Editing a nanobody against a Burkholderiales acyl carrier protein

Target, the acyl carrier protein: MNASPSQTASLQADTVSDWLVDYLARKLSIDPKKIDTEATFAEYGVDSMIAIVMSGDLSSWAACDLNPTALYEYPSISALSQHICELKGQGALAAGSMA

Starting binder, a 121-residue nanobody: EVQLVESGGRLVRTGGSLRLSCAASGFVDSIEYMGWFRQAPGKEREVVAAIRVSDGRAWHADFVKGRFTISRDNAKNTVYLQMNSLKPEDTAVYYCAAAVTDPDGPLGDYWGQGTQVTVSS

The predicted pose of the binder on its target:
Amino acid sequence: MNASPSQTASLQADTVSDWLVDYLARKLSIDPKKIDTEATFAEYGVDSMIAIVMSGDLSSWAACDLNPTALYEYPSISALSQHICELKGQGALAAGSMA
Amino acid sequence: EVQLVESGGRLVRTGGSLRLSCAASGFVDSIEYMGWFRQAPGKEREVVAAIRVSDGRAWHADFVKGRFTISRDNAKNTVYLQMNSLKPEDTAVYYCAAAVTDPDGPLGDYWGQGTQVTVSS
Repeated sequence: MNASPSQTASLQADTVSDWLVDYLARKLSIDPKKIDTEATFAEYGVDSMIAIVMSGDLSSWAACDLNPTALYEYPSISALSQHICELKGQGALAAGSMA
Repeated sequence: EVQLVESGGRLVRTGGSLRLSCAASGFVDSIEYMGWFRQAPGKEREVVAAIRVSDGRAWHADFVKGRFTISRDNAKNTVYLQMNSLKPEDTAVYYCAAAVTDPDGPLGDYWGQGTQVTVSS
């Protein structure tokens, strides 16, 4: 039986950032070149239920579980992209206990 | 176009349980997600739990994990929040919310009127 993992799929932060820019541009109907990856999601009107929809869509695309509060803890495209990259890079390692 | 009506909020003692209900009506076919938020006096509204309508995938905020559970009845377009091991810190107005798709514009959301939950010592 050959069930050994050779290399888990990972996501680069730039790839996640590009997806998020395209997603917001489509949902906000704006030019993606006008999206500031350092601005907060709330400044673009992404809060409340919209943030939950976005976290669910991102979770599905990235094949990871996101807490619906993640967009508040990582409130910009750049911060969330880095967080997703870290989650996918840590997928094969056990997480320590959380306080 | 979507109306949400919460029910079930009441006074309970610490350690008690409640089940909140939220019934959706109107153009319910466009709802993608439903969820529960809460707002205590003087605090910002915060997400409690959410559920994706298409497959029932649920999320719960860390401060309620193990105590609260969101669930849904697709046939009635109703979501529930089962609240166990209630603490005084859970005292708040609980709001049901729904997120809808709009192919011609940005995402929109709809909110209920809220139902008061009060947890006494």

The site centered on the target helix carrying Ser48, Met49, Ile50, Ile52, Val53 and Gly56, with Asp47 just before it. Nearby lay the target's Tyr23 to Ser29 stretch and its Asn67 to Thr69 loop. Numbering is sequential along each chain, with no antibody scheme applied. All structures and binding effects here were computed rather than measured. Each step edited the best design so far, the current lead.

Step 1 was P106R in CDR3, where the proline only grazed target Lys27. With this edit, the binder was predicted to hold the target more tightly, and it became the current lead. Arg106 lay against target Ser29 and hydrogen bonded to it, probably because the longer side chain could reach a polar spot that proline could not.

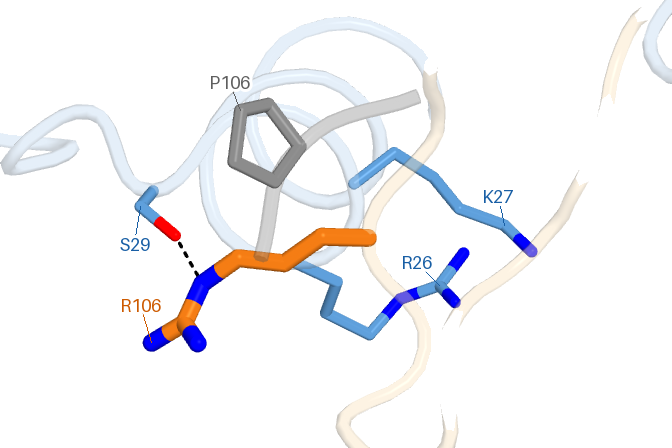
P106R near target Arg26, Lys27 and Ser29, with the old side chain gray, the new one orange and target residues blue. Each close-up shows one of several predicted models, with close polar atoms joined by dashes; the text goes by what most predictions agree on, which may be fewer bonds.

Step 2 tried R106D+L107W. Arg106 held target Ser29, while Leu107 nestled against target Tyr23, Lys27, Ile50 and Val53 and shared a backbone hydrogen bond with that lysine. The predicted consequence was weakened binding. Asp106 found no lasting partner, and Trp107 kept the packing but lost the backbone bond. Either loss could have been responsible.

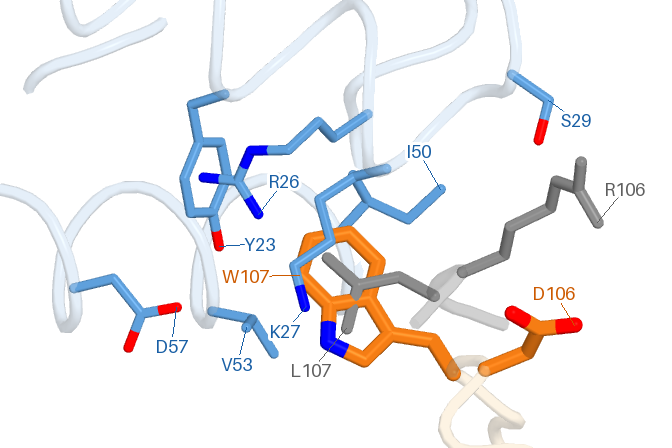
R106D+L107W beside target Tyr23, Lys27, Ser29, Ile50 and Val53.

Step 3, R52N+L107D, replaced that leucine and a CDR2 arginine that hydrogen bonded to target Ser60. With this pair, modelled binding weakened. Asn52 made no steady contact, and Arg106 let go of target Ser29. Asp107 formed a salt bridge with target Lys27, which seemingly did not repay the lost hydrophobic packing.

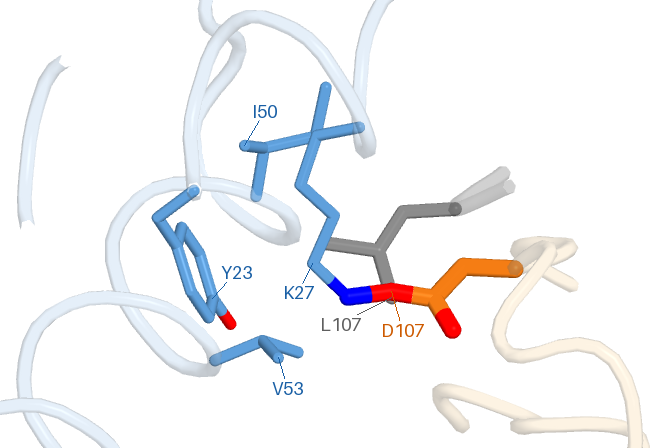
L107D among target Tyr23, Lys27, Ile50 and Val53.

Step 4 was M34V+A50L. Binder Met34 only brushed target Met49, as binder Ala50 did target Ile52. The computed affinity about equaled that of the current lead, which stayed. Leu50 reached target Met49, Ile52 and Pro68, so there was apparently room for it, but the added contacts brought no clear net benefit.

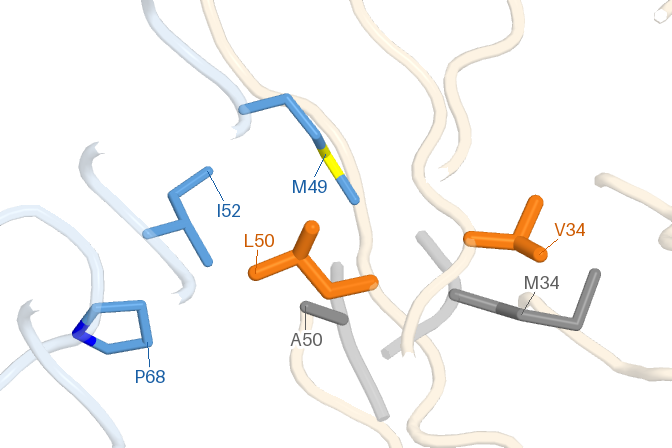
M34V+A50L with target Met49, Ile52 and Pro68.

Step 5 made R52Y alone, replacing the arginine bonded to target Ser60. According to the structural model, the edit decreased binding. Tyr52 rested on target Gly56, which in this setting was probably a poor trade for the hydrogen bond.

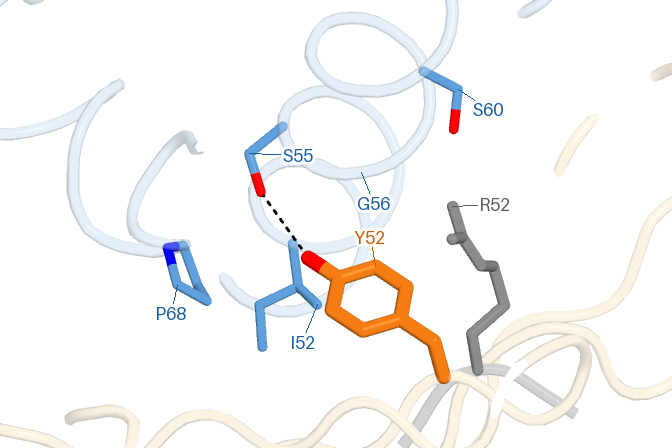
R52Y near target Ile52, Gly56 and Ser60.

Step 6 combined A97V+A98K+L107R+D109S in CDR3. Ala97 and Asp109 lay against target Met49, Ala98 skimmed it, and Leu107 covered the patch around target Ile50 and Val53. With these edits, the binder was predicted to bind far less tightly. No reliable pose emerged, so contacts cannot explain the result, though new positive charges near a hydrophobic surface are plausible suspects.

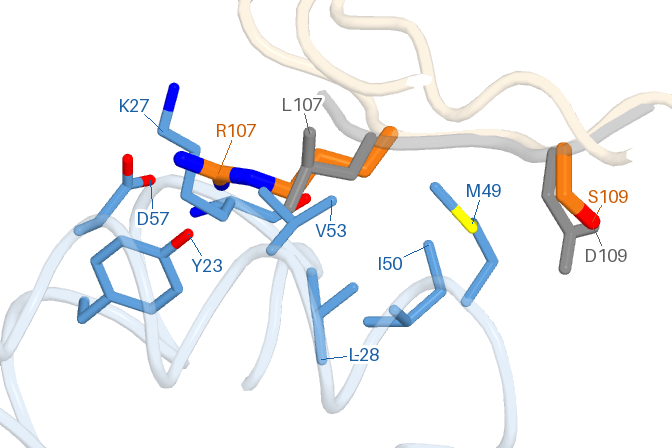
L107R+D109S laid onto the earlier design's pose, with target Lys27, Met49, Ile50 and Val53.

Step 7 was M34E+D109S. Both old residues met target Met49, Asp109 closely and Met34 only marginally. The computed consequence was strengthened binding, and both edits joined P106R in the current lead. Ser109 touched target Met49 and Ile50 and hydrogen bonded to target Asp47, which also gained a bond from framework Trp111. Swapping a carboxylate for a hydroxyl beside an acidic residue likely helped. Glu34 still hardly reached the target, but its share was not isolated.

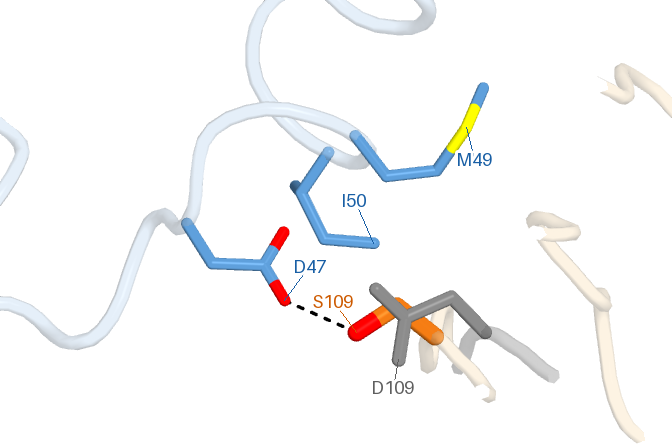
D109S beside target Asp47, Met49 and Ile50.

Step 8 tried L107N. The leucine now sat on target Ile50 and Val53 and kept its backbone bond to target Lys27. With this edit, predicted binding weakened sharply. Asn107 hydrogen bonded to target Lys27 but left target Val53, and the binder's bonds from Arg106 and Trp111 disappeared. Asparagine is close to leucine in size, so this single edit suggests that hydrophobic character mattered here.

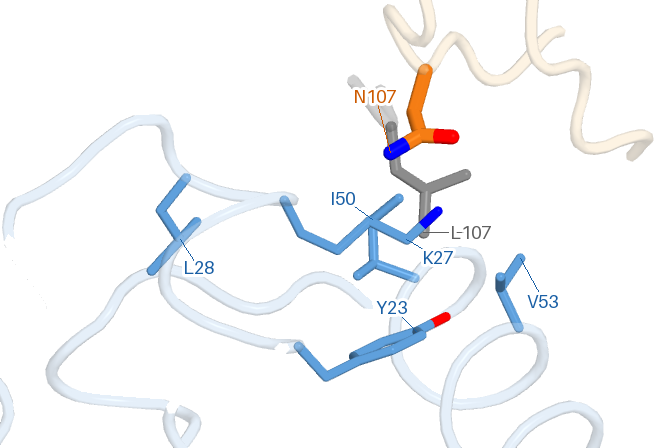
L107N among target Tyr23, Lys27, Leu28, Ile50 and Val53.

Step 9, R106Q+L107W, changed the same leucine and the arginine bonded to target Ser29. The expected affinity trailed that of the current lead by a wide margin. Gln106 preserved the arginine's bond, while Trp107 added contact with target Leu28 but again lacked the backbone bond to target Lys27. The bulky ring may have kept the loop from seating.

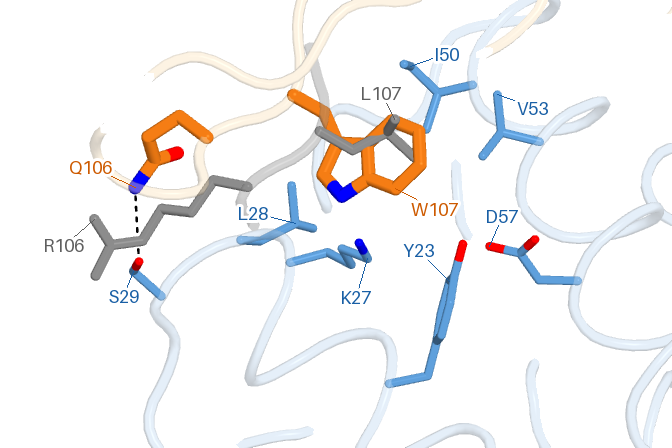
R106Q+L107W with target Lys27, Leu28, Ser29, Ile50 and Val53.

Step 10 was E34M+R106P+G108T+S109D, which amounted to the starting binder plus G108T. Arg106 and Ser109 had bonded to target Ser29 and Asp47, while Glu34 and Gly108 grazed target Met49 and Ile50. In the structural model, the edits greatly decreased binding. Both bonds vanished, as did the one from Trp111, and Thr108 found no partner. Asp109 sat near target Asp47 and binder Glu32 near target Asp57, so charge repulsion probably contributed.

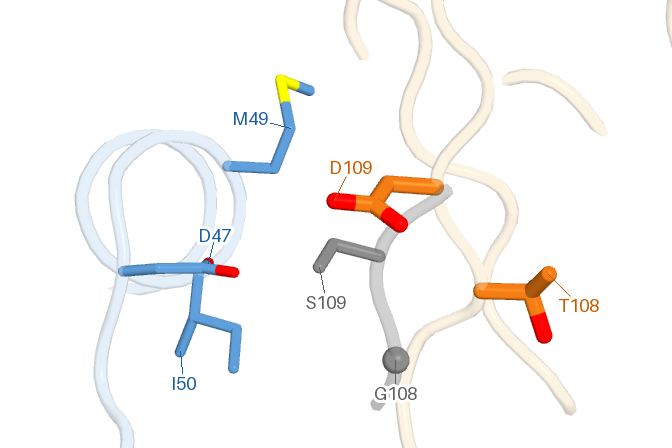
G108T+S109D near target Asp47, Met49 and Ile50.

Step 11 made G105V+L107I. Gly105 lightly touched target Arg26 and Lys27, and Leu107 lay on target Ile50 and Val53. With these edits, the binder was expected to bind much less tightly. Ile107 kept the backbone bond, but both it and Ser109 lost target Ile50, and Val105 had no steady contact. Side chains that branch next to the backbone may have distorted the loop, though neither edit was tested alone.

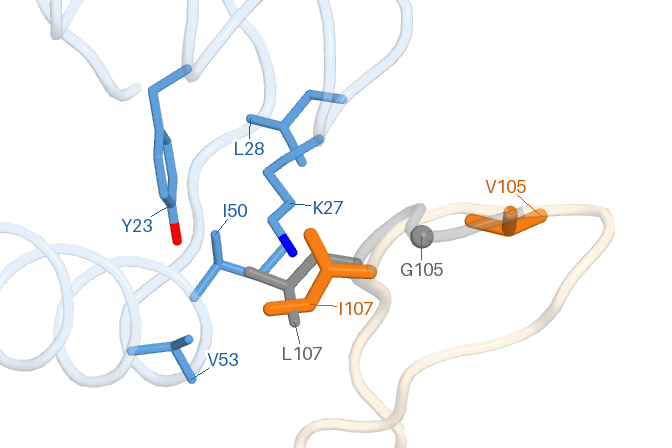
G105V+L107I with target Tyr23, Lys27, Ile50 and Val53.

Step 12 was A98I+S109F. Ala98 skimmed target Met49, while Ser109 bonded to target Asp47 and touched target Met49 and Ile50. The modelled consequence was greatly weakened binding. Phe109 kept the hydrophobic contacts, but neither it nor Trp111 bonded to target Asp47, and Ala99 came off target Met49. The added bulk plausibly disturbed a close fit.

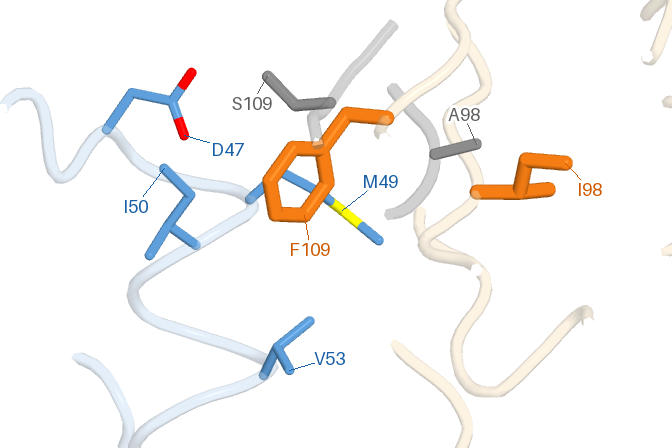
A98I+S109F beside target Asp47, Met49, Ile50 and Val53.

Step 13, S109M, changed only that serine, the partner of target Asp47. With this edit, computed binding weakened. Met109 touched just target Met49, from which binder Ala97 and Ala99 withdrew. The missing hydroxyl and poorer packing probably outweighed a new salt bridge between binder Glu32 and target Lys27.

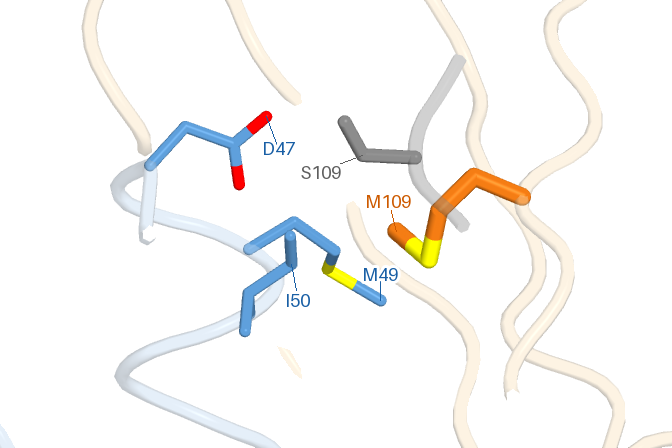
S109M with target Asp47, Met49 and Ile50.

Step 14 tried G105Y+S109I, replacing the same serine and the glycine near target Arg26 and Lys27. The predicted affinity roughly matched that of the current lead, which was kept. Tyr105 stayed peripheral, and Ile109 lay against target Met49 and Ile50 without bonding to target Asp47, so that bond was apparently not indispensable. Binder Tyr33 gained bonds to target Asp57, but similar gains occurred in poorer variants, leaving the tie largely unexplained.

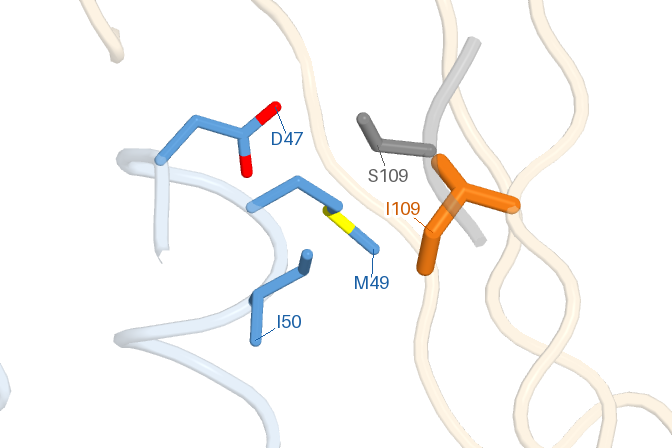
S109I near target Asp47, Met49 and Ile50.

Step 15 combined E34R+G35Q+L107D+S109R. Glu34 and Gly35 brushed target Met49, while Leu107 and Ser109 both touched target Ile50 and bonded to target Lys27 and Asp47, respectively. According to the model, these edits decreased binding severely. The binder could not be placed with confidence, so any reason is tentative, but charged groups would be costly to bury on this hydrophobic helix.

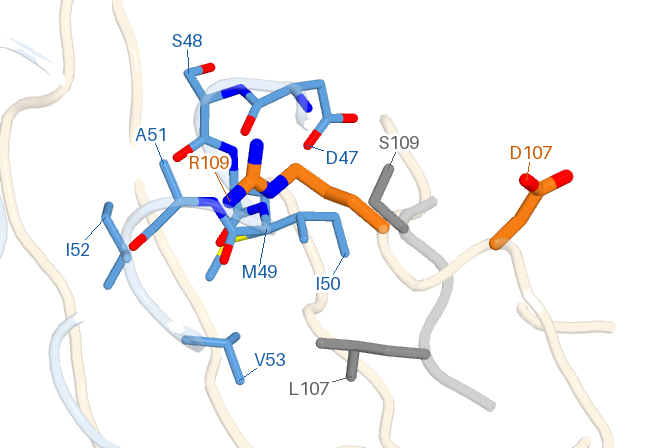
L107D+S109R laid onto the earlier design's pose, with target Asp47 through Val53.

Step 16 was A97E+R106S+G108Q+S109V. Ala97 rested on target Met49, Gly108 grazed target Ile50, and Arg106 and Ser109 bonded to target Ser29 and Asp47. With this set, the binder was predicted to bind less tightly. Glu97 still met target Met49, but Ser106 scarcely reached the target, and Gln108 and Val109 made no lasting contact. The lost hydrogen bonds likely contributed, along with framework Phe37 leaving target Ser48 and Ile52.

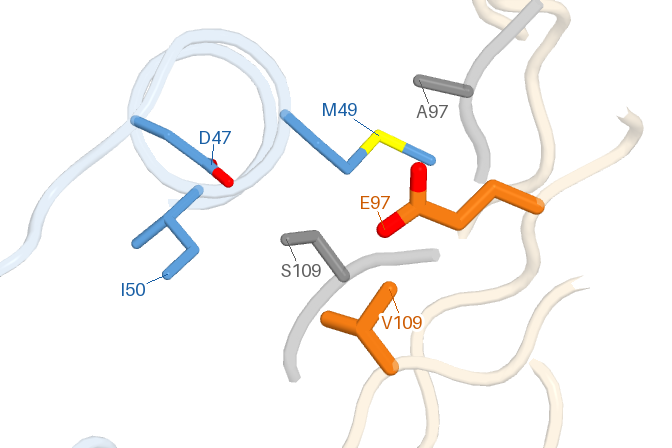
A97E+S109V beside target Asp47, Met49 and Ile50.

Step 17 made Y33A+R52Y+R106Y+G108S. Tyr33 lay on target Val53 and Arg106 bonded to target Ser29, while Arg52 and Gly108 only skimmed target Ser60 and Ile50. The predicted consequence was strengthened binding, and all four edits entered the current lead. Tyr106 spread across target Arg26, Lys27 and Ser29. Binder Tyr52 pressed against target Ile52 and Gly56 and hydrogen bonded to that isoleucine's backbone. Ala33 and Ser108 made little contact.

R52Y alone had fared worse in step 5. Perhaps trimming Tyr33 made room for the new ring, or the arginine was cheaper to lose once its bond to target Ser60 had lapsed. No single edit can be given the credit.

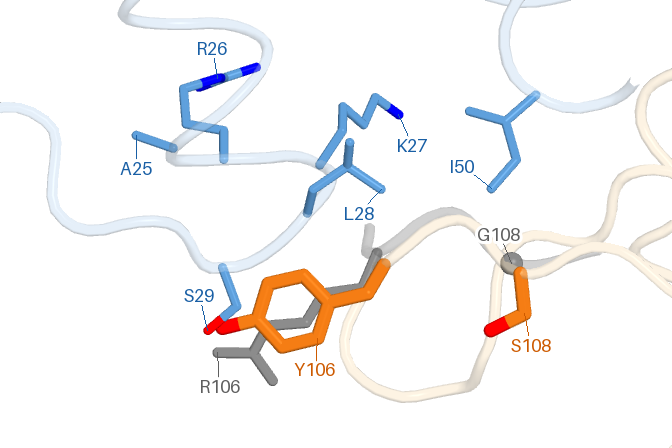
R106Y+G108S with target Arg26, Lys27, Ser29 and Ile50.

Step 18 was Y52M+W59S in CDR2. Binder Tyr52 held target Ile52 and Gly56, while Trp59 hydrogen bonded to target Asn67 and covered target Pro68 and Thr69. With this pair, modelled binding weakened. Met52 only grazed the helix, and Ser59 retained just target Pro68. The aromatic residues had probably supplied a mix of broad surface and hydrogen bonding that their replacements could not.

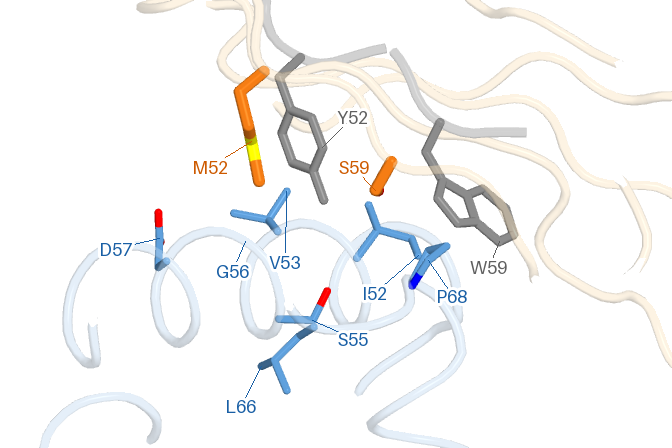
Y52M+W59S near target Ile52, Val53, Gly56 and Pro68.

The best design overall came from step 17 and was predicted to bind far better than the start, with a confidently modelled interface. It carried Y33A+M34E+R52Y+P106Y+G108S+D109S.

Final binder: EVQLVESGGRLVRTGGSLRLSCAASGFVDSIEAEGWFRQAPGKEREVVAAIYVSDGRAWHADFVKGRFTISRDNAKNTVYLQMNSLKPEDTAVYYCAAAVTDPDGYLSSYWGQGTQVTVSS

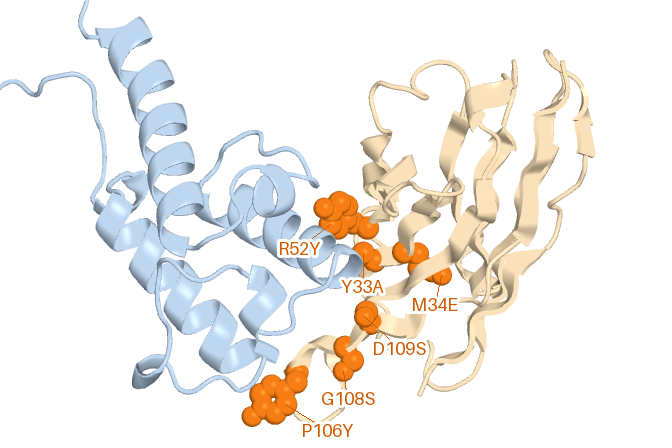
The whole final complex, with the target pale blue, the binder pale orange and side chains that differ from the start as orange spheres.

For this target, the predictions favor a close hydrophobic fit over the central helix, with hydrogen bonds around its edge. Binder position 107 was best served by leucine, which finally lay against target Tyr23, Lys27 and Val53 and bonded to the lysine's backbone. Every variant that replaced it fared worse, even with isoleucine, although only asparagine was tested alone. Binder Phe37, Trp111 and the small Ala97 and Ala99 surrounded target Met49, while position 50 accepted alanine or leucine against target Ile52.

At the edge, the predictions favor serine at binder position 109, joining Trp111 in bonding to target Asp47, though isoleucine was tolerated alongside G105Y. They also favor aromatic side chains: Trp59 on the target's Asn67 to Thr69 loop and, as a package with Ala33 and Ser108, Tyr52 on the helix and Tyr106 over target Arg26, Lys27 and Ser29. They argue against an acidic or bulky residue at binder position 109, a polar, charged or oversized one at 107, and trading hydrophobic packing for a salt bridge to target Lys27.